The target is bacterial ribosome-binding factor A.

Target sequence: MASSHRVGRVRETLMREFSDIVRGLKDPRVRFVTVVDTDVSPDLRYATMYVSVIGSEEARIGATKALQGATAYIRREVARRLPMRYVPEISVTYDETAERAARLTLLIDRANAGESTAVEDAESPS

Starting nanobody, numbered sequentially along the chain: QVQLQESGGGLVQAGGSLRLSCAASGNILRLTNSGWYRQAPGKERELVAGINENGDLNYADSVKGRFTISRDNAKNTVYLQMNSLKPEDTAVYYCAVVVQHRGGPGSKSKYWGQGTQVTVSS

Backbone model:
């Protein structure tokens, strides 16, 4: 197991490289993707790229799938750019944190105003 | 922490113009990908316009040629200029921004505005 300091440095380095690699991808589905966070396992074998998208829901799904299909390419680009002995295996996850926070605020505001909290299953920014 | 302040909404007659602003404040190194969405009553939220970190633009077909998104990085503000407004543009408009925080490349977060009403009367 690597130290917490080393894991932290690897996470920060990978975050920077993931951002640069994604920004340079030519697939139009990922043009409005942002890498918002990266986690790295304590043994440095696995990394998760958290992404956010400015776009429609269809664009969000398409962008996430495009990046998930590109993880081998992204890993090779990291290997070319960094003097690492072993580049972690990469997975991609959509970051729903902002959408969940906005939806919770809306439900709380409606409950405080005495409105029904019957919620449709559609995702909303508010 | 980051706060978004939306402004510029209101009531306007068809054919008129409005300019929406979304100013971000707090722990901000810069804005990256940003956009404007809208949601009319009984409809799903839709993207209106987006601007990415490289300056590429994206518009919904229904607003292309009438609306312009822009970003002022010095003021951490995203704008939507809305011209030739129509009654069907009536909606609550929300900005969404992805902020790079100070403290390194792993410090980005997406934020939503609270929404501003735009009403276009015929």
């Amino acid at each position: 197991m690597a130290s917490s300091h080393r894991v932290g440095r690897v996470r920060e380095t990978l975050m920077r490289e993931f951002s640069d690699i994604v920004r340079g991808l030519k697939d139009p589905r990922v043009r409005f993707v942002t890498v918002v966070d990266t986690d790295v396992s304590p043994d440095l074998r696995y990394a998760t790229m958290y992404v956010s998208v400015i776009g429609s829901e269809e664009a969000r799904i398409g962008a996430t799938k495009a990046l998930q299909g590109a993880t081998a390419y992204i890993r090779r680009e990291v290997a070319r750019r960094l003097p690492m002995r072993y580049v972690p295996e990469i997975s991609v996850t959509y970051d729903e944190t902002a959408e969940r926070a906005a939806r919770l605020t809306l439900l709380i505001d409606r409950a405080n105003a005495g409105e029904s909290t019957a919620v449709e299953d559609a995702e909303s920014p508010s | 922490q980051v706060q978004l302040q939306e402004s510029g909404g209101g009531l306007v007659q068809a054919g008129g113009s409005l300019r929406l602003s979304c100013a971000a404040s707090g722990n901000i190194l810069r804005l990256t990908n940003s956009g404007w969405y809208r949601q009319a009553p009984g409809k799903e939220r839709e993207l209106v316009a987006g601007i990415n970190e490289n300056g590429d633009l994206n518009y919904a077909d229904s607003v292309k040629g009438r609306f312009t998104i822009s970003r002022d990085n010095a003021k951490n503000t995203v704008y939507l200029q809305m011209n030739s407004l129509k009654p069907e543009d009536t909606a609550v408009y929300y900005c969404a921004v992805v902020v790079q925080h100070r403290g390194g490349p792993g410090s980005k977060s997406k934020y939503w505005g609270q929404g501003t009403q735009v009403t276009v009367s015929s």

All structures and effects described here are predictions from a structural model, unverified by measurement.

The first mutant combines Asn52Phe and Lys110Tyr. In the parent, CDR2 Asn52 hydrogen-bonds to the backbone of target Arg31 and rests on Phe32, while CDR3 Lys110 forms a salt bridge with target Glu99. This mutant may well bind far less tightly than the parent. No reliable complex emerges. Lost polar contacts or added aromatic bulk could be responsible.

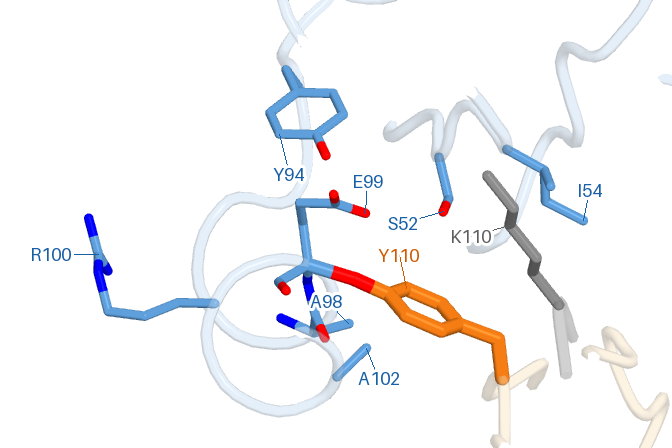
Lys110Tyr near target Ala98 and Glu99, with the old side chain gray, the new one orange and target residues blue. Each close-up shows one of several predicted models, with close polar atoms joined by dashes; some don't hold up in repeat predictions, and the text doesn't count them.

The next mutant carries Asn33Trp, Ser34Val, Glu53Ala and Pro105Ser. CDR1 Asn33 hydrogen-bonds to target Phe32, Val33 and Thr34; Ser34 and Glu53 graze target Ile54 and Arg23, respectively, and Pro105 meets target Arg16. With these substitutions, predicted binding is much weaker. The model cannot place the binder confidently, perhaps because tryptophan cannot reproduce asparagine's compact hydrogen bonding.

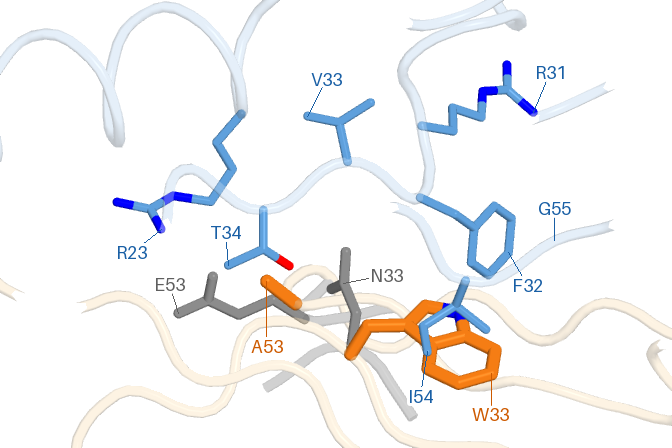
Asn33Trp and Glu53Ala, overlaid on the parent's pose, near target Arg23, Phe32, Val33 and Thr34.

Asn58Lys and Val98Phe alter a CDR2 residue lying against target Phe32 and a CDR3 residue touching target Thr34. Should the binder carry both, its affinity is expected to rise. Lys58 keeps the Phe32 contact and adds a hydrogen bond to the target's Ile54 backbone. Phe98 spreads across target Thr34, Val36, Ser52, Val53 and Ile54, probably covering strand surface that valine cannot reach. Either substitution could drive the gain, and this mutant becomes the parent.

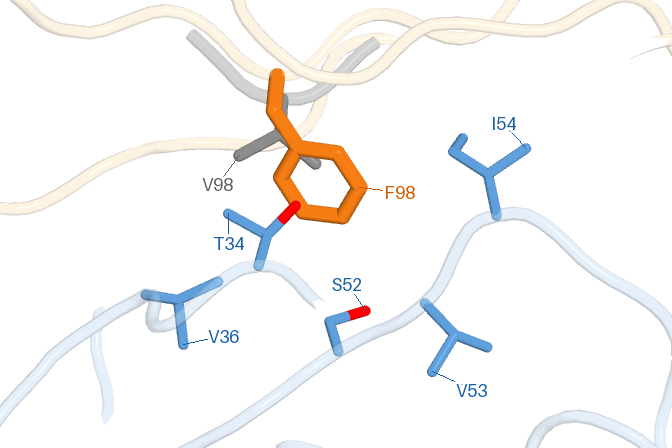
Val98Phe beside target Thr34, Val36, Ser52, Val53 and Ile54.

Ile51Thr, Glu53Leu, Asp56Tyr and Ser107Ile come next. In this parent, Glu53 forms a salt bridge with target Arg23 and Ser107 hydrogen-bonds to target Asp37, while Ile51 and Asp56 skim target Phe32. The computed consequence for complex formation is a large loss. Leu53 and Ile107 still touch their charged partners but cannot bond with them, a likely cost that Tyr56 leaning on target Arg31 does not repay.

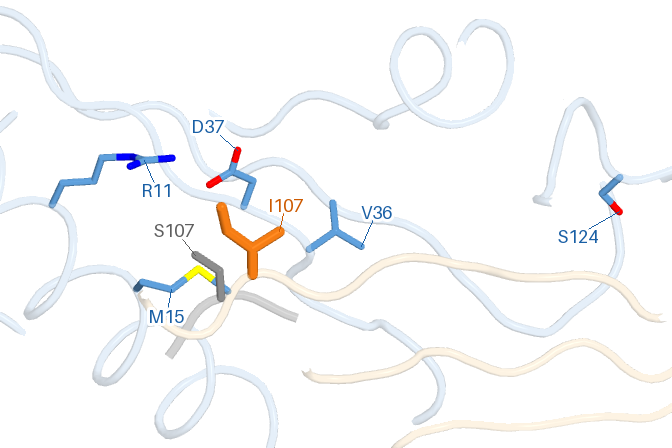
Ser107Ile near target Val36 and Asp37.

Another mutant combines Ile51Leu, Asn52Asp, Leu57Phe and Phe98Pro. Ile51 and Leu57 only brush target Phe32, whereas Asn52 bonds to the target backbone and Phe98 covers the strands. It may well bind far less tightly. The binder shifts, Asp52 loses the bond to target Arg31, and Pro98 misses target Val36 and Val53. Aspartate's side chain cannot donate to a backbone carbonyl and proline covers less surface, so both plausibly contribute.

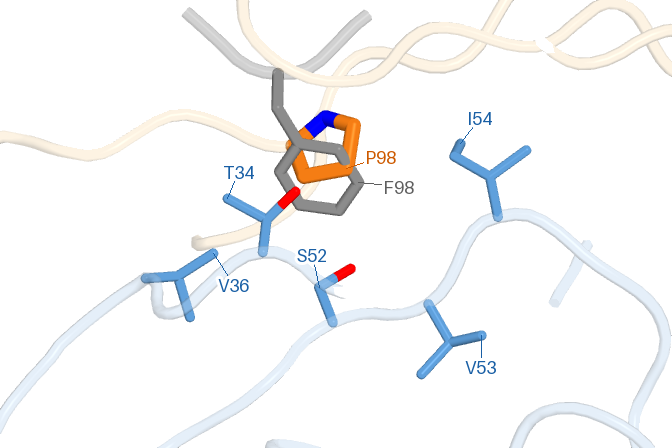
Phe98Pro beside target Thr34, Val36, Ser52 and Ile54.

Asn33Met, Ser34Arg, Lys108Asn and Ser109Gly change CDR1 and CDR3 together. Asn33 bonds to target Val33 and Thr34, and Lys108 bonds to target Ser19 and pairs backbones with Val36. Ser34 grazes target Ile54; Ser109 has no lasting partner. Predicted binding is much weaker. In a shifted pose, Met33 trades hydrogen bonds for packing, and Asn108 bonds to target Val36 but not Ser19. The added packing apparently cannot compensate.

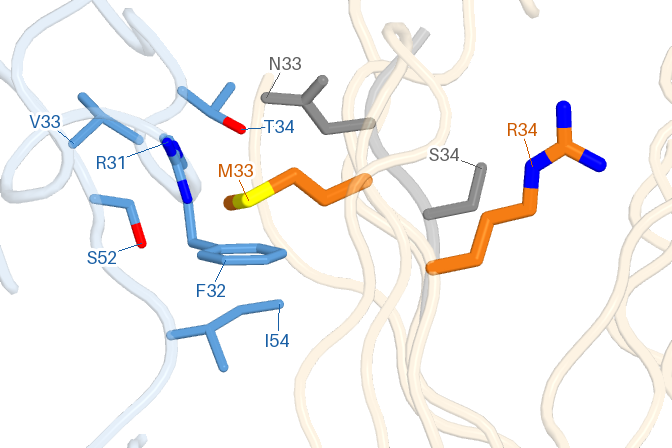
Asn33Met and Ser34Arg near target Phe32, Val33, Thr34 and Ile54.

Asn33Leu, Gly35Trp, Asn52Leu and Ala96His replace both backbone-bonding asparagines and two small residues at the edge of target Ile54. Affinity is expected to fall steeply. No dependable pose is found. Leucine matches asparagine's shape but not its hydrogen bonding, and the two new rings may crowd the interface.

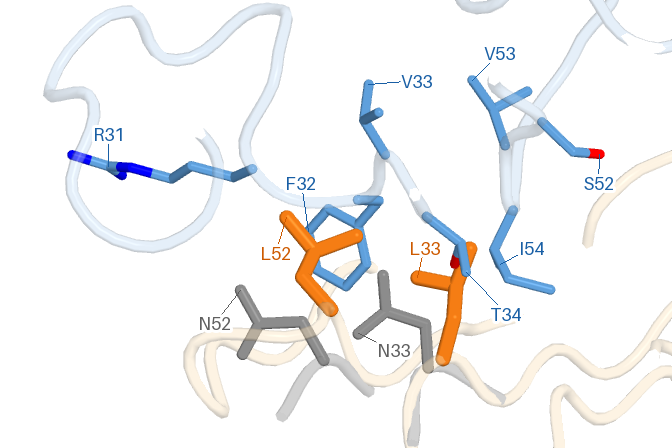
Asn33Leu and Asn52Leu, overlaid on the parent's pose, near target Arg31, Phe32, Val33 and Thr34.

Thr32Ser and Lys58Pro involve a residue just reaching target Thr34 and the lysine linking target Phe32 and Ile54. The modelled result is a large loss in complex formation. Ser32 behaves like threonine, but Pro58 gives up both contacts and merely brushes target Arg31. Proline is the likelier cause, being short and apt to distort the binder's strand.

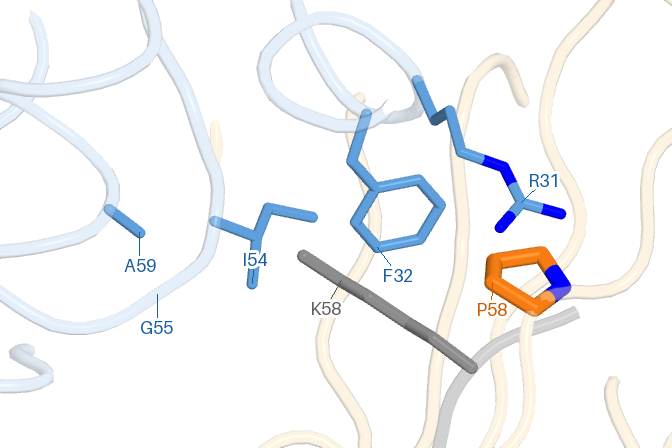
Lys58Pro near target Arg31, Phe32 and Ile54.

Glu53Gly and Ser109Gly remove the side chain paired with target Arg23 and one with no steady partner. This mutant may well bind far less tightly. Gly53 loses contact, Gly109 gains almost none, and the binder's Ser107 and Lys108 release target Asp37 and Ser19. The missing salt bridge and looser loops could both matter.

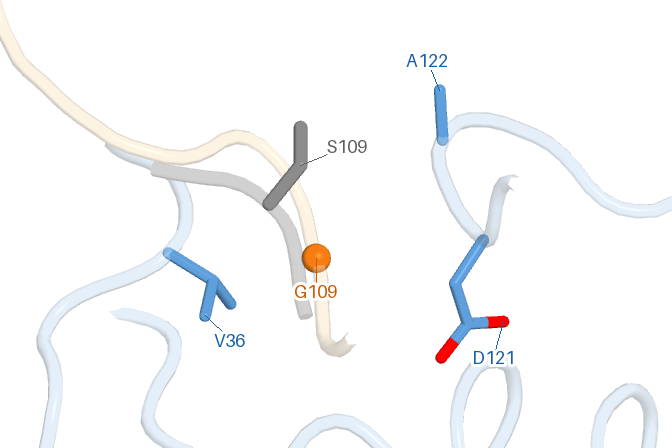
Ser109Gly near target Val36 and Asp121.

Ala96Asp and Tyr111Gly change a residue skirting target Ile54 and one that hydrogen-bonds to target Glu120. With both in place, predicted binding is weaker. The binder shifts, Gly111 makes no stable contact, and Asp96 presses against target Ile54. A charge against this hydrophobic side chain is probably unfavorable, as may be the loss of tyrosine.

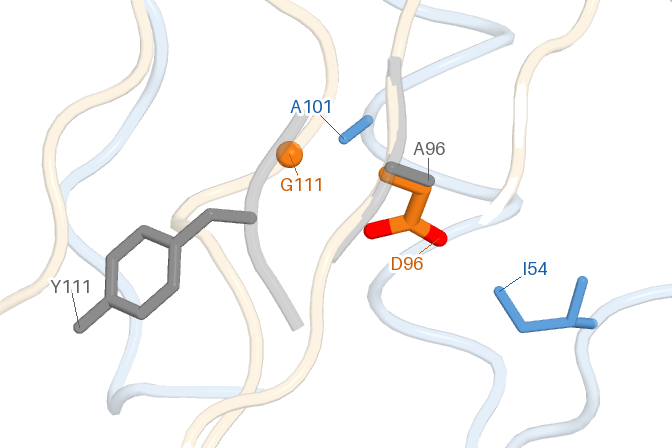
Tyr111Gly and Ala96Asp near target Ile54 and Ala101, with the parent overlaid on the mutant's pose.

Ser107Arg and Lys108Val replace the hydrogen-bond partners of target Asp37 and Ser19. Should the binder carry them, its affinity is expected to fall. Arg107 forms a salt bridge with target Asp37, while Val108 keeps the backbone pairing with target Val36 but loses Ser19. An exposed salt bridge may be worth less than the bonds surrendered.

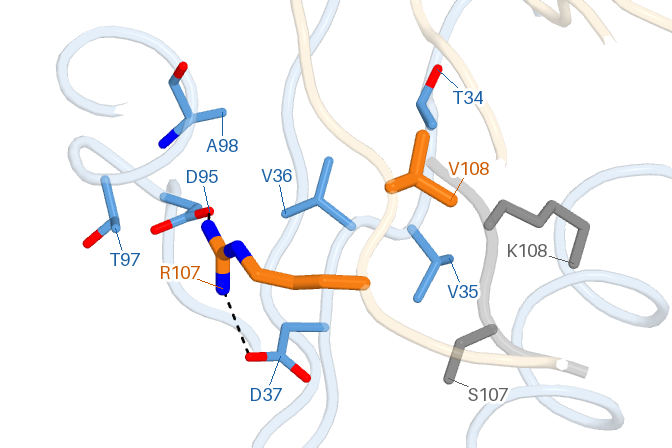
Lys108Val and Ser107Arg beside target Thr34, Val36 and Asp37.

The next mutant carries Ser34Ala, Pro105Gly, Ser109Thr and Lys110Leu. Ser34 grazes target Ile54, Pro105 now rests on target Glu12, Ser109 has no steady contact, and Lys110 engages target Glu99 and Asp121. The computed consequence is a gain in complex formation. The pose shifts, and the Gly105 backbone hydrogen-bonds to target Arg11, perhaps helped by glycine's flexibility. Ala34 and Thr109 add no contacts, and Leu110 gives up the salt bridge, so contacts explain the gain only partly. All four substitutions pass into the new parent.

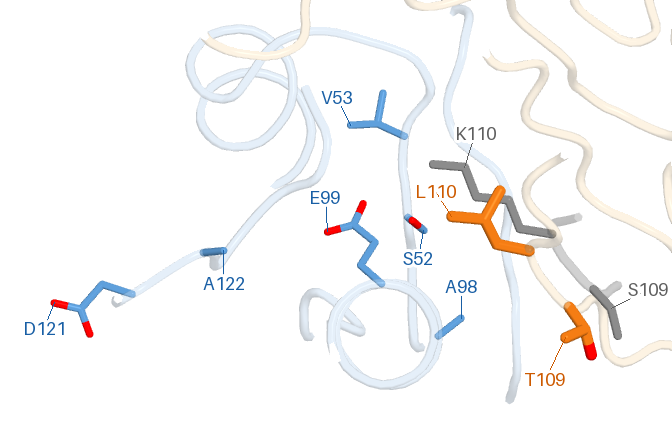
Lys110Leu and Ser109Thr near target Ala98, Glu99 and Asp121.

Asn52Trp and Gly105Lys alter the residues bonded to target Arg31 and Arg11. This mutant may well bind far less tightly than the new parent. No credible complex forms in the model. Tryptophan probably cannot replace the asparagine's bond, and lysine could be repelled by target Arg11.

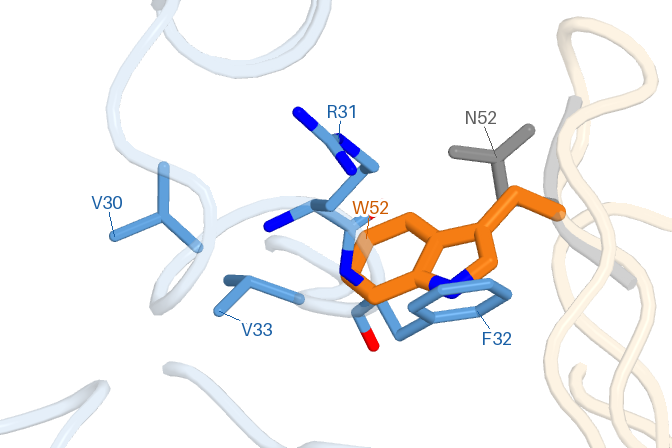
Asn52Trp, overlaid on the parent's pose, near target Arg31 and Phe32.

Thr32Ser, Glu53Gly, Asp56Trp and Gly105Thr replace residues facing target Thr34, Arg23, Arg31 and Arg11, respectively. Predicted binding is much weaker. Ser32 and Trp56 keep similar contacts, but Gly53 loses the salt bridge, and Thr105 lies against target Glu12 instead of bonding to Arg11. These two lost links to arginines are plausible causes.

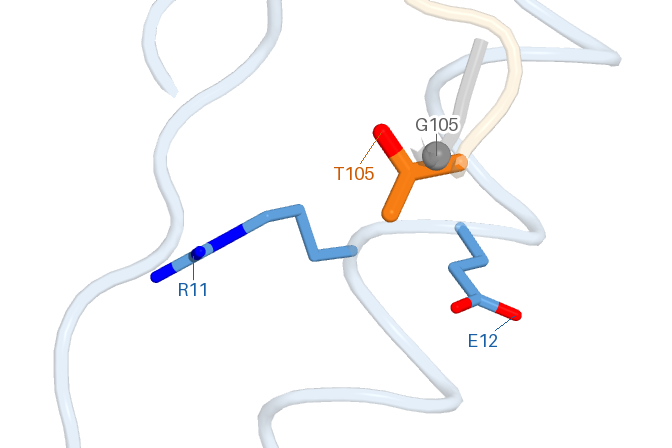
Gly105Thr near target Arg11 and Glu12.

Glu53Ala and Lys108Glu change the partners of target Arg23 and Ser19. Affinity is expected to fall. Ala53 still touches the arginine without pairing charges, and Glu108 retains the backbone pairing with target Val36 but not the bond to Ser19. Backbone contact seems insufficient without these side-chain interactions.

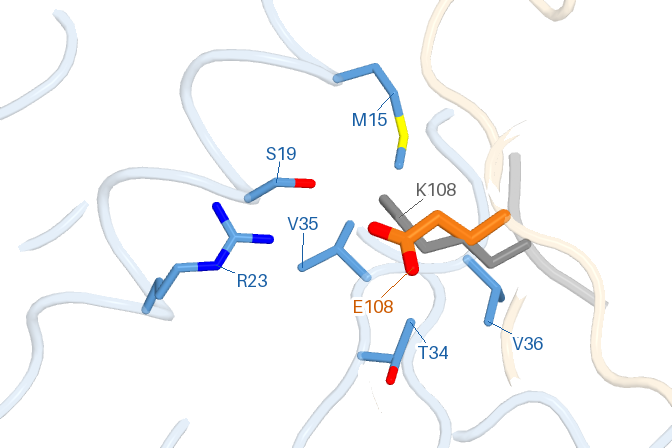
Lys108Glu near target Ser19, Arg23, Thr34 and Val36.

Ala34Phe, Leu57Asp, Lys58Glu and Phe98Leu come next. Ala34 and Leu57 lightly touch target Ile54 and Phe32, respectively; Lys58 contacts both, and Phe98 covers the strands. The modelled result is a large loss. The binder shifts, Glu58 loses target Ile54, and Leu98 falls short of target Val36, while Phe34 and Asp57 gain nothing. A weakened hold on this patch is the likely reason.

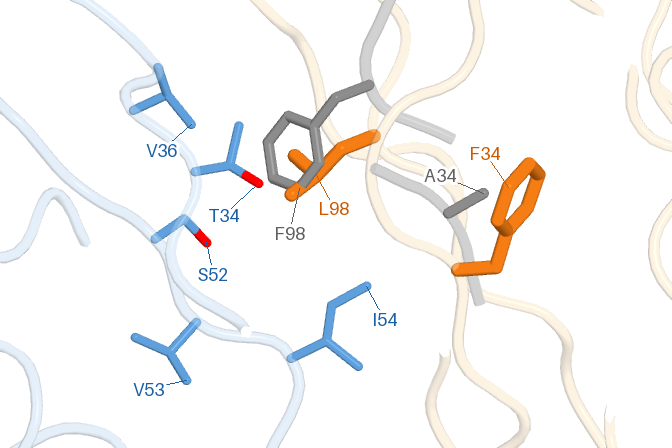
Phe98Leu and Ala34Phe near target Thr34, Val36, Ser52 and Ile54.

The best design carries Ser34Ala, Asn58Lys, Val98Phe, Pro105Gly, Ser109Thr and Lys110Leu. It is predicted to bind far better than the starting nanobody, with a confidently modelled interface.

Final sequence: QVQLQESGGGLVQAGGSLRLSCAASGNILRLTNAGWYRQAPGKERELVAGINENGDLKYADSVKGRFTISRDNAKNTVYLQMNSLKPEDTAVYYCAVFVQHRGGGGSKTLYWGQGTQVTVSS

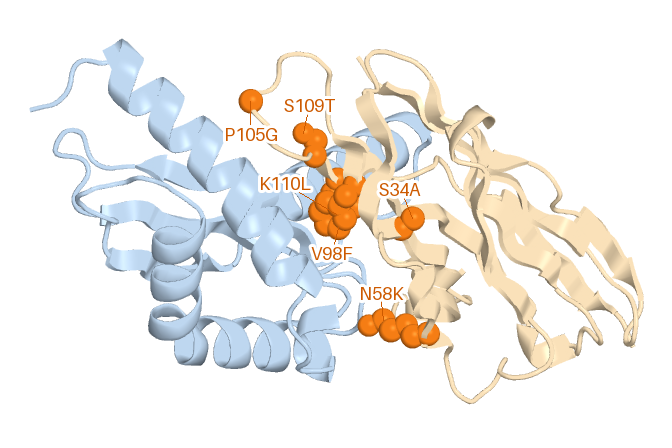
The final complex, with the target pale blue, the binder pale orange and side chains that differ from the start as orange spheres.

The predictions favor a binder that covers the target's strands and bonds to the backbone beside them, although no substitution was tested alone. The packing centers on an aromatic Phe98 over target Thr34, Val36, Ser52 and Ile54, with framework Leu47 and Tyr37 meeting target Gly55. Compact amides suit binder positions 33 and 52, bonding to target Val33, Thr34 and Arg31, and the long Lys58 spans target Phe32 and Ile54.

Around this center, the model prefers an acidic Glu53 against target Arg23, a small hydroxyl-bearing Ser107 at target Asp37, Lys108 reaching target Ser19, and glycine at 105 near target Arg11. The salt bridge from binder position 110 appears dispensable. The predictions argue against replacing either asparagine with a hydrophobic residue, shrinking Phe98, putting proline or an acid at 58, or placing bulk or charge at 34, 35 and 96 beside target Ile54.